The starting design is a 73-residue minibinder against an Lrp/AsnC ligand binding domain-containing protein from a Candidatus Bathyarchaeota archaeon.

Target sequence: MDAYILVNTDPGKIWDVAEKALEIKGVKMAHAVTGEFDVVIHVEFAKTDALSKIIKQVQAIKGVRKTQTLIAVPRPVRE

Starting design: SPSIEEEVDELLDELDDLIEEFMENGPPEGVEELIIVLTFDREDASDEAFYRSLKRQLEPIIAVIRELIAAAS

This is the structural model for those sequences.
Amino acid sequence: MDAYILVNTDPGKIWDVAEKALEIKGVKMAHAVTGEFDVVIHVEFAKTDALSKIIKQVQAIKGVRKTQTLIAVPRPVRE
Amino acid sequence: SPSIEEEVDELLDELDDLIEEFMENGPPEGVEELIIVLTFDREDASDEAFYRSLKRQLEPIIAVIRELIAAAS
């Protein structure tokens, strides 16, 4: 399954946060973005307990102000 | 009495089961997809604050997903 963690950082912390996030197991990509958020983190996970631990680690990174995680539950492929 | 982390782990297990059921049976045609949203801020950075916030968010999410699945039956 896939999730996207949208992150707001303290000023000047975008690259530090993205770099730290990439060290977390399960993080596939971390992008600096323009707009209301500063970093978008793509996560691949099997179970939501693994995802919760990744979110917790991201939230604990120095310079993180806020995270919003979008968990994509795919539409059934049949029926 | 279970710790807050243990309570959250049980809710996460329940959420995993509901997601699997949703993926297998799905809502009625016309429901596009399910996106689950979790939000944390700087006040939620400690372990206890994080798990307390997660529990508070999971409880209504689970209730909504149960309703969506029931409506598809």
């Amino acid at each position: 399954m896939d999730a996207y963690i949208l992150v707001n950082t303290d000023p000047g912390k975008i690259w530090d946060v993205a770099e730290k996030a990439l060290e977390i197991k399960g993080v596939k990509m971390a992008h600096a973005v323009t707009g209301e958020f500063d970093v978008v983190i793509h996560v691949e996970f099997a179970k939501t307990d693994a995802l919760s631990k990744i979110i917790k680690q991201v939230q604990a990174i120095k310079g993180v102000r806020k995270t919003q995680t979008l968990i994509a539950v795919p539409r059934p492929v049949r029926e | 009495s279970p710790s807050i982390e243990e309570e959250v782990d049980e809710l996460l297990d329940e959420l995993d089961d509901l997601i699997e059921e949703f993926m297998e049976n799905g809502p009625p045609e016309g429901v596009e997809e399910l996106i689950i949203v979790l939000t944390f801020d700087r006040e939620d950075a400690s372990d206890e604050a994080f798990y307390r916030s997660l529990k508070r968010q999971l409880e209504p999410i689970i209730a909504v997903i149960r309703e969506l699945i029931a409506a598809a039956s």

All structures and binding outcomes here are computational estimates, and none has been measured.

The binder's strand, L34 to D41, pairs through backbone hydrogen bonds with target T67, T69, I71 and V73. Binder F40 rests against target I55 and Q59, and binder R42, in the next loop, forms a salt bridge with target D10. The first helix lies against target T48 and V73, and the second against target I55 and K56. Each mutant is compared with the reference, the best design so far, and all substitutions are in the binder.

## Mutant 1

The combination F22W, E32D, V37T and L38F is predicted to be beneficial and becomes the reference. W22 still meets target V73, T37 still meets target Q68 and L70, and F38 keeps the backbone bond to target T69. The shorter D32 gives up a salt bridge to target R75. Binder P27 gains contact with target P76, while binder I36 loses target V73. These contacts do not readily explain the gain.

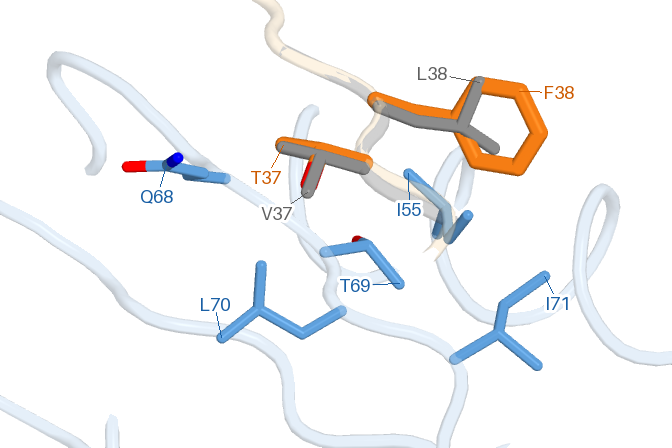
L38F and V37T near target Q68, T69 and L70, with old side chains gray, new ones orange and target residues blue. Throughout, dashed lines are the polar contacts of just the one model drawn; only those that persist from model to model count as bonds in the text.

## Mutant 2

Together, L34F, F38V and A45E are expected to reduce affinity and are dropped. F34 only grazes target V73, where leucine sat snugly, and E45 loses a marginal contact with target Q59. V38 retains the backbone bond to target T69, so any cost there probably comes from its smaller side chain.

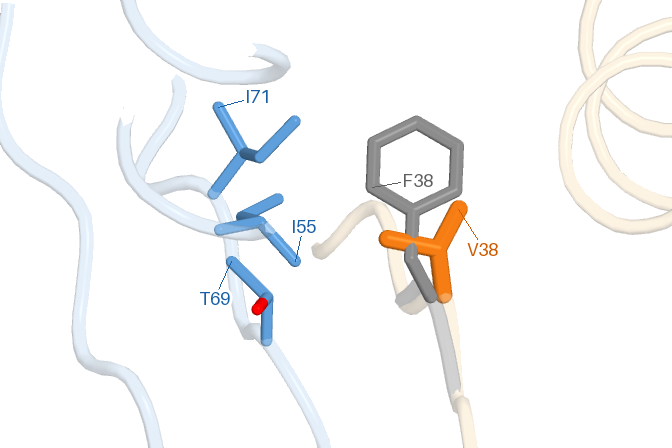
F38V beside target I55, T69 and I71.

## Mutant 3

F38T with R42H is predicted to be strongly deleterious, and the reference stands. Both positions keep their backbone pairing, but H42 lacks arginine's salt bridge to target D10, hydrogen bond to the target V64 backbone and packing against target R65. Histidine, shorter and mostly uncharged, seems poorly suited here, although the small, polar T38 may share the blame.

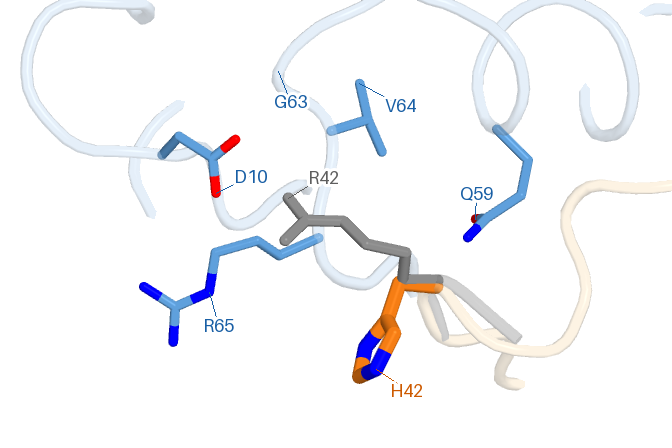
R42H near target D10, V64 and R65.

## Mutant 4

P27G and T37K are expected to enhance affinity, and both are carried forward. K37 adds a hydrogen bond to target Q68 while still lying against target Q68 and L70, a plausible use of lysine's long chain and polar tip. Binder T39 also gains contact with target Q68. The improvement comes despite G27 losing target P76 and binder I35 loosening from target L70.

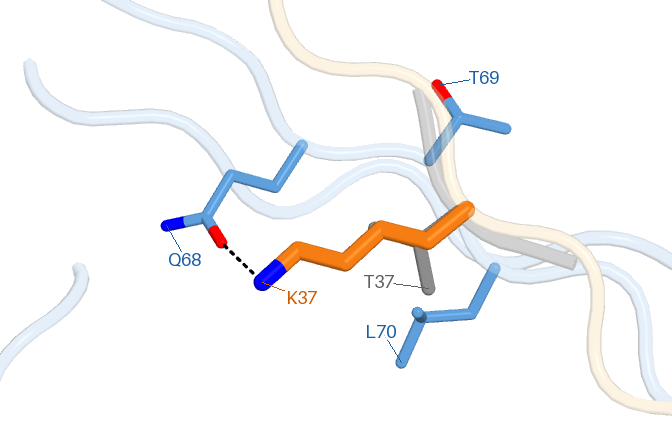
T37K beside target Q68, T69 and L70.

## Mutant 5

The set E24M, R42Y and D44Y is predicted to be harmful and is not kept. Y42 preserves the backbone bond and packing with target R65 but cannot form the salt bridge to target D10, the likeliest cost. M24 and Y44 lose only faint contacts with target P76 and Q59, respectively.

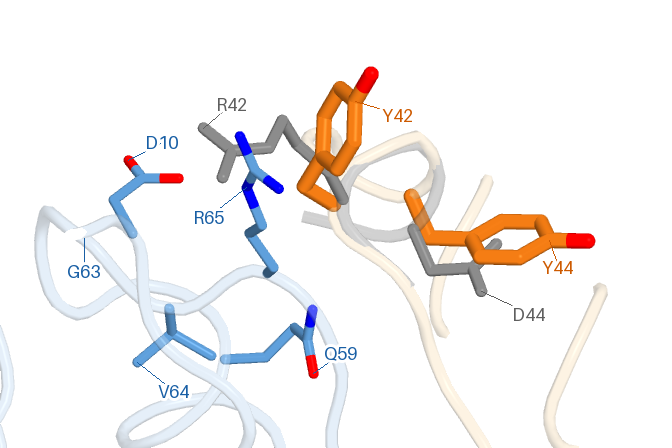
R42Y and D44Y with target D10, Q59 and R65.

## Mutant 6

Pairing D32E with F40K is expected to reduce affinity sharply, so neither is retained. E32 restores the salt bridge to target R75. K40 keeps its contacts with target T67 and Q59 but loses target I55, suggesting that the regained ion pair cannot make up for putting a charge at this hydrophobic contact.

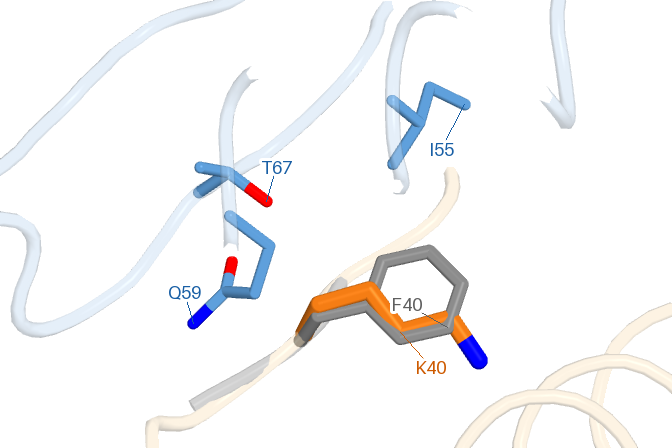
F40K beside target I55, Q59 and T67.

## Mutant 7

D16S, L34M and A45Y are predicted to be very harmful together and are set aside. In the first helix, S16 still hydrogen bonds to target T48 but no longer packs against target K47 and T48. Losing a negative charge beside that lysine may also matter. M34 and Y45 keep their predecessors' contacts, which points tentatively to position 16.

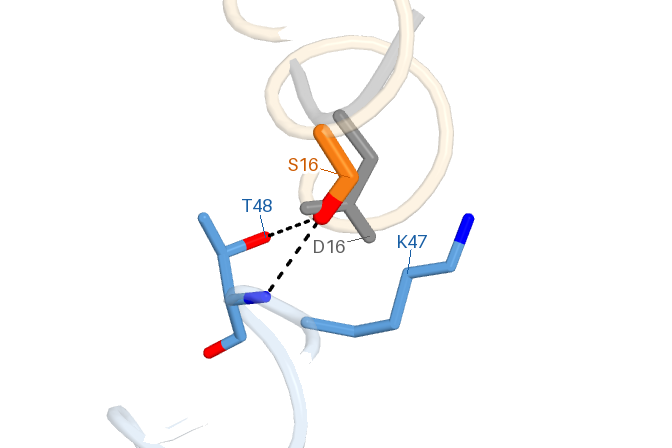
D16S beside target K47 and T48.

## Mutant 8

With D16E, E24V, K37L and F40H, affinity is expected to fall steeply, and the reference is unchanged. E16 keeps its charge but loses the hydrogen bonds to target T48, perhaps because it is too long. L37 cannot hydrogen bond to target Q68 through its side chain, H40 loses target I55, and binder I19 leaves target M1. Any of these losses could contribute.

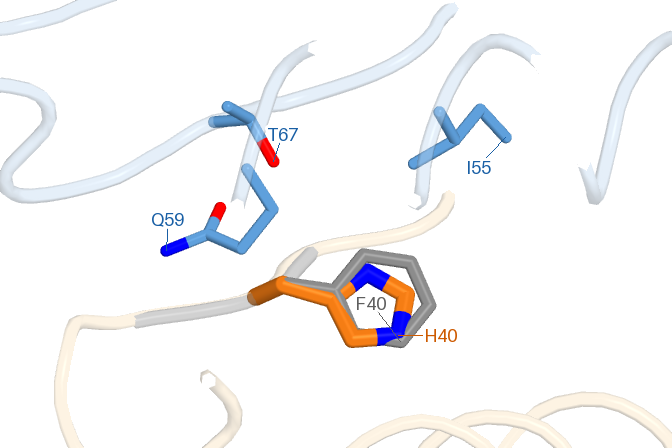
F40H near target I55, Q59 and T67.

## Mutant 9

F38S plus D44Y is predicted to be highly deleterious and is discarded. S38 maintains the backbone bond to target T69, and Y44 loses only a glancing contact with target Q59. Because D44Y also appears in the less damaging mutant 5, suspicion falls on F38S. A bulky hydrophobic residue may support the paired strand, though the contacts do not show this.

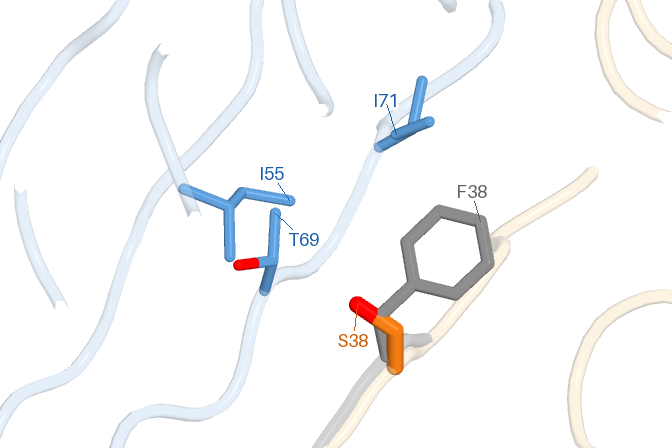
F38S near target I55, T69 and I71.

## Mutant 10

Introducing L15G, E24D, I35M and F40M is expected to reduce affinity greatly, so the reference stays. G15 loses target T48, and glycine may also destabilize the first helix. M40, although hydrophobic, does not reproduce phenylalanine's contact with target I55. Positions 24 and 35 have little contact to lose.

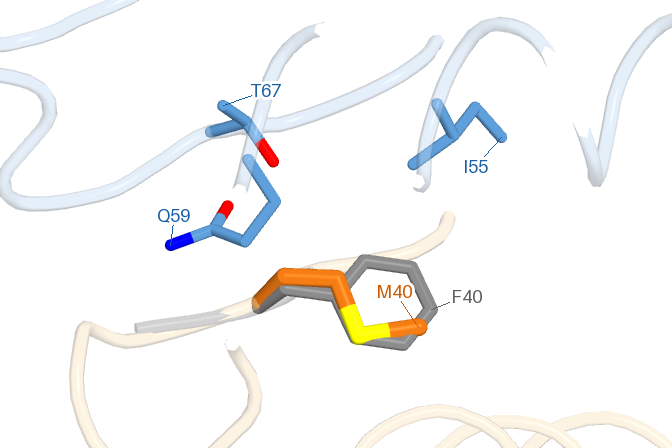
F40M with target I55, Q59 and T67.

## Mutant 11

The trio M23E, S46G and P60A is predicted to be helpful and gives the new reference. E23 rests on target V73 as methionine did, and binder R42 gains a hydrogen bond to the target V64 backbone. Positions 46 and 60 make no lasting target contact before or after. The benefit may be indirect, since alanine generally suits a helix better than proline.

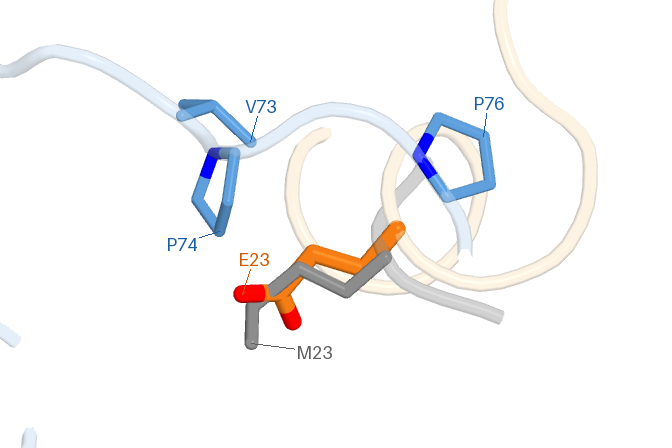
M23E beside target V73, P74 and P76.

## Mutant 12

E23W, N25L, K37Y and F40N are predicted to be severely deleterious as a group and are not adopted. The mutant cannot be placed reliably on the target, so its contacts are unknown. It replaces both the lysine that bonds to target Q68 and the ring that covers target I55, and the result is consistent with the earlier replacements of binder F40.

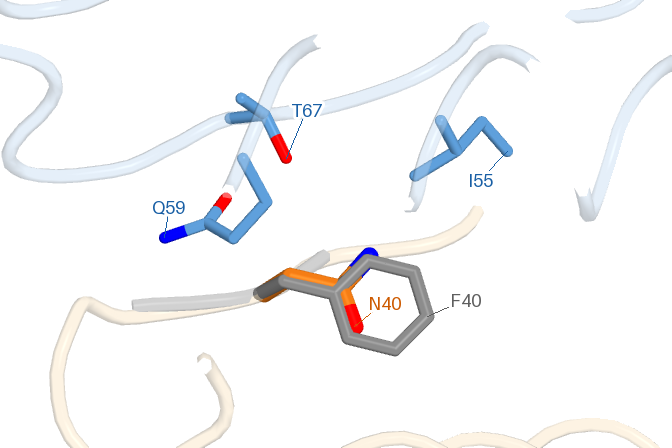
F40N with target I55, Q59 and T67.

## Mutant 13

E23M with Y51W is predicted to be neutral, leaving the reference in place. Position 23 still contacts target V73, and W51 lies against target K56 as tyrosine did. Since methionine returns without evident cost, the gain in mutant 11 may owe more to S46G or P60A.

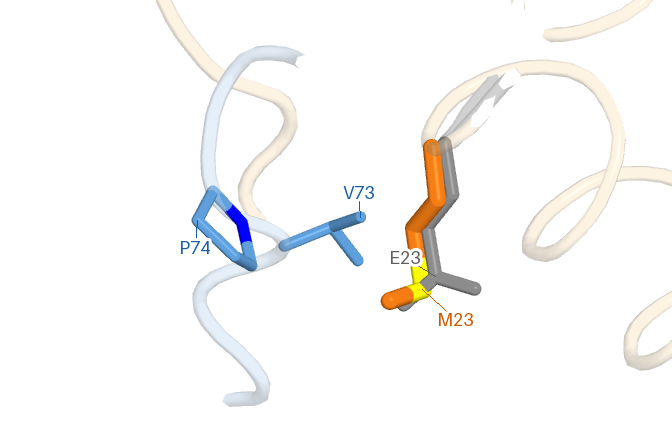
E23M near target V73 and P74.

## Mutant 14

K37R and F38A are expected to reduce affinity drastically and are left out. No dependable bound arrangement emerges to show what becomes of the bonds to target Q68 and T69. Arginine conserves the charge, whereas alanine removes a whole ring, so F38A is the likelier cause, in line with the other small residues tried there.

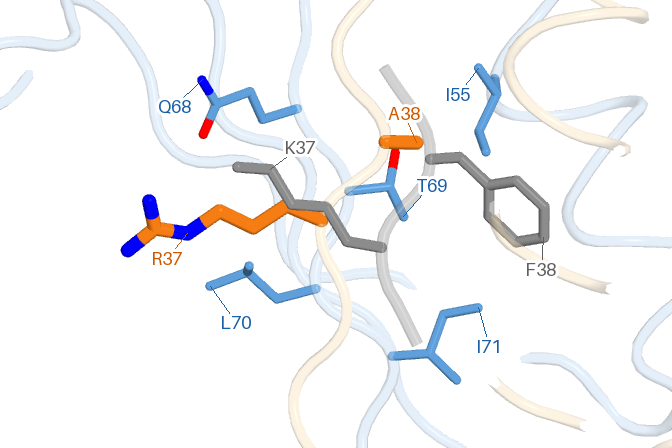
F38A and K37R with target I55, Q68, T69, L70 and I71.

## Mutant 15

The pair E24K and A45V is predicted to be harmless but brings no gain, so the reference holds. K24 remains at the fringe of target P76 despite the charge reversal. V45 settles against target Q59, while binder D47 loses its packing against target K56, and the two effects may cancel.

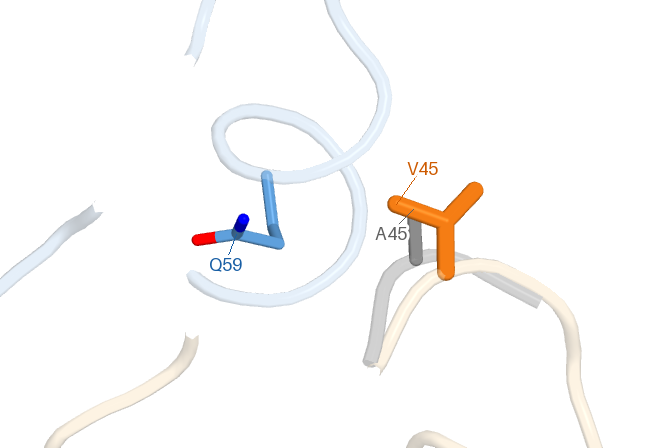
A45V beside target Q59.

## Mutant 16

Combining L15H, G26L and Y51W is predicted to be very harmful, and none is kept. The modelled complex is too uncertain to assign contacts. Y51W is tolerated in mutant 13, which implicates the polar H15, replacing a leucine against target T48, or the bulky L26, replacing a glycine near target P76.

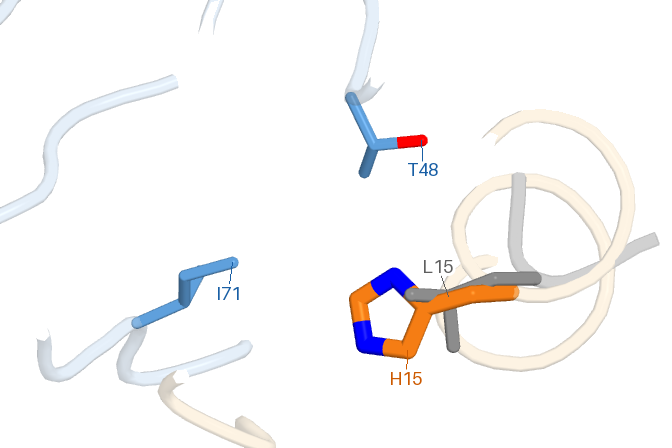
L15H near target T48 and I71, with the mutant laid onto the reference's pose.

## The final design

The best design overall is mutant 11: SPSIEEEVDELLDELDDLIEEWEENGGPEGVDELIIKFTFDREDAGDEAFYRSLKRQLEAIIAVIRELIAAAS

It differs from the start by F22W, M23E, P27G, E32D, V37K, L38F, S46G and P60A. It is predicted to bind far better than the starting design, with a confidently modelled interface.

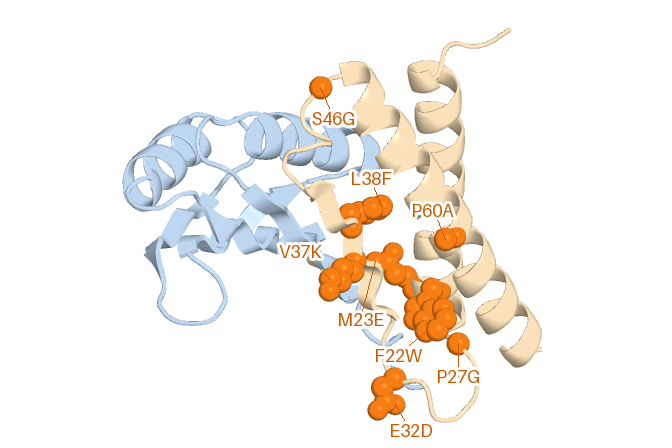
The final complex, with the target pale blue, the binder pale orange and side chains that differ from the start as orange spheres.

The predictions favor a binder strand paired along target R65 to V73, with phenylalanine at binder positions 38 and 40. They also favor lysine at 37 to reach target Q68 and arginine at 42 to bridge to target D10. In the first helix, they favor leucine at 15 and aspartate at 16 against target T48. Binder positions 23, 24, 45 and 51 appear more tolerant, and the salt bridge to target R75 seems dispensable.

Because every mutant carries several substitutions, these assignments remain inferences. The most consistent predicted warnings are against shrinking binder residue 38, replacing the ring that binder F40 presents to target I55, and removing the long, positive side chain of binder R42.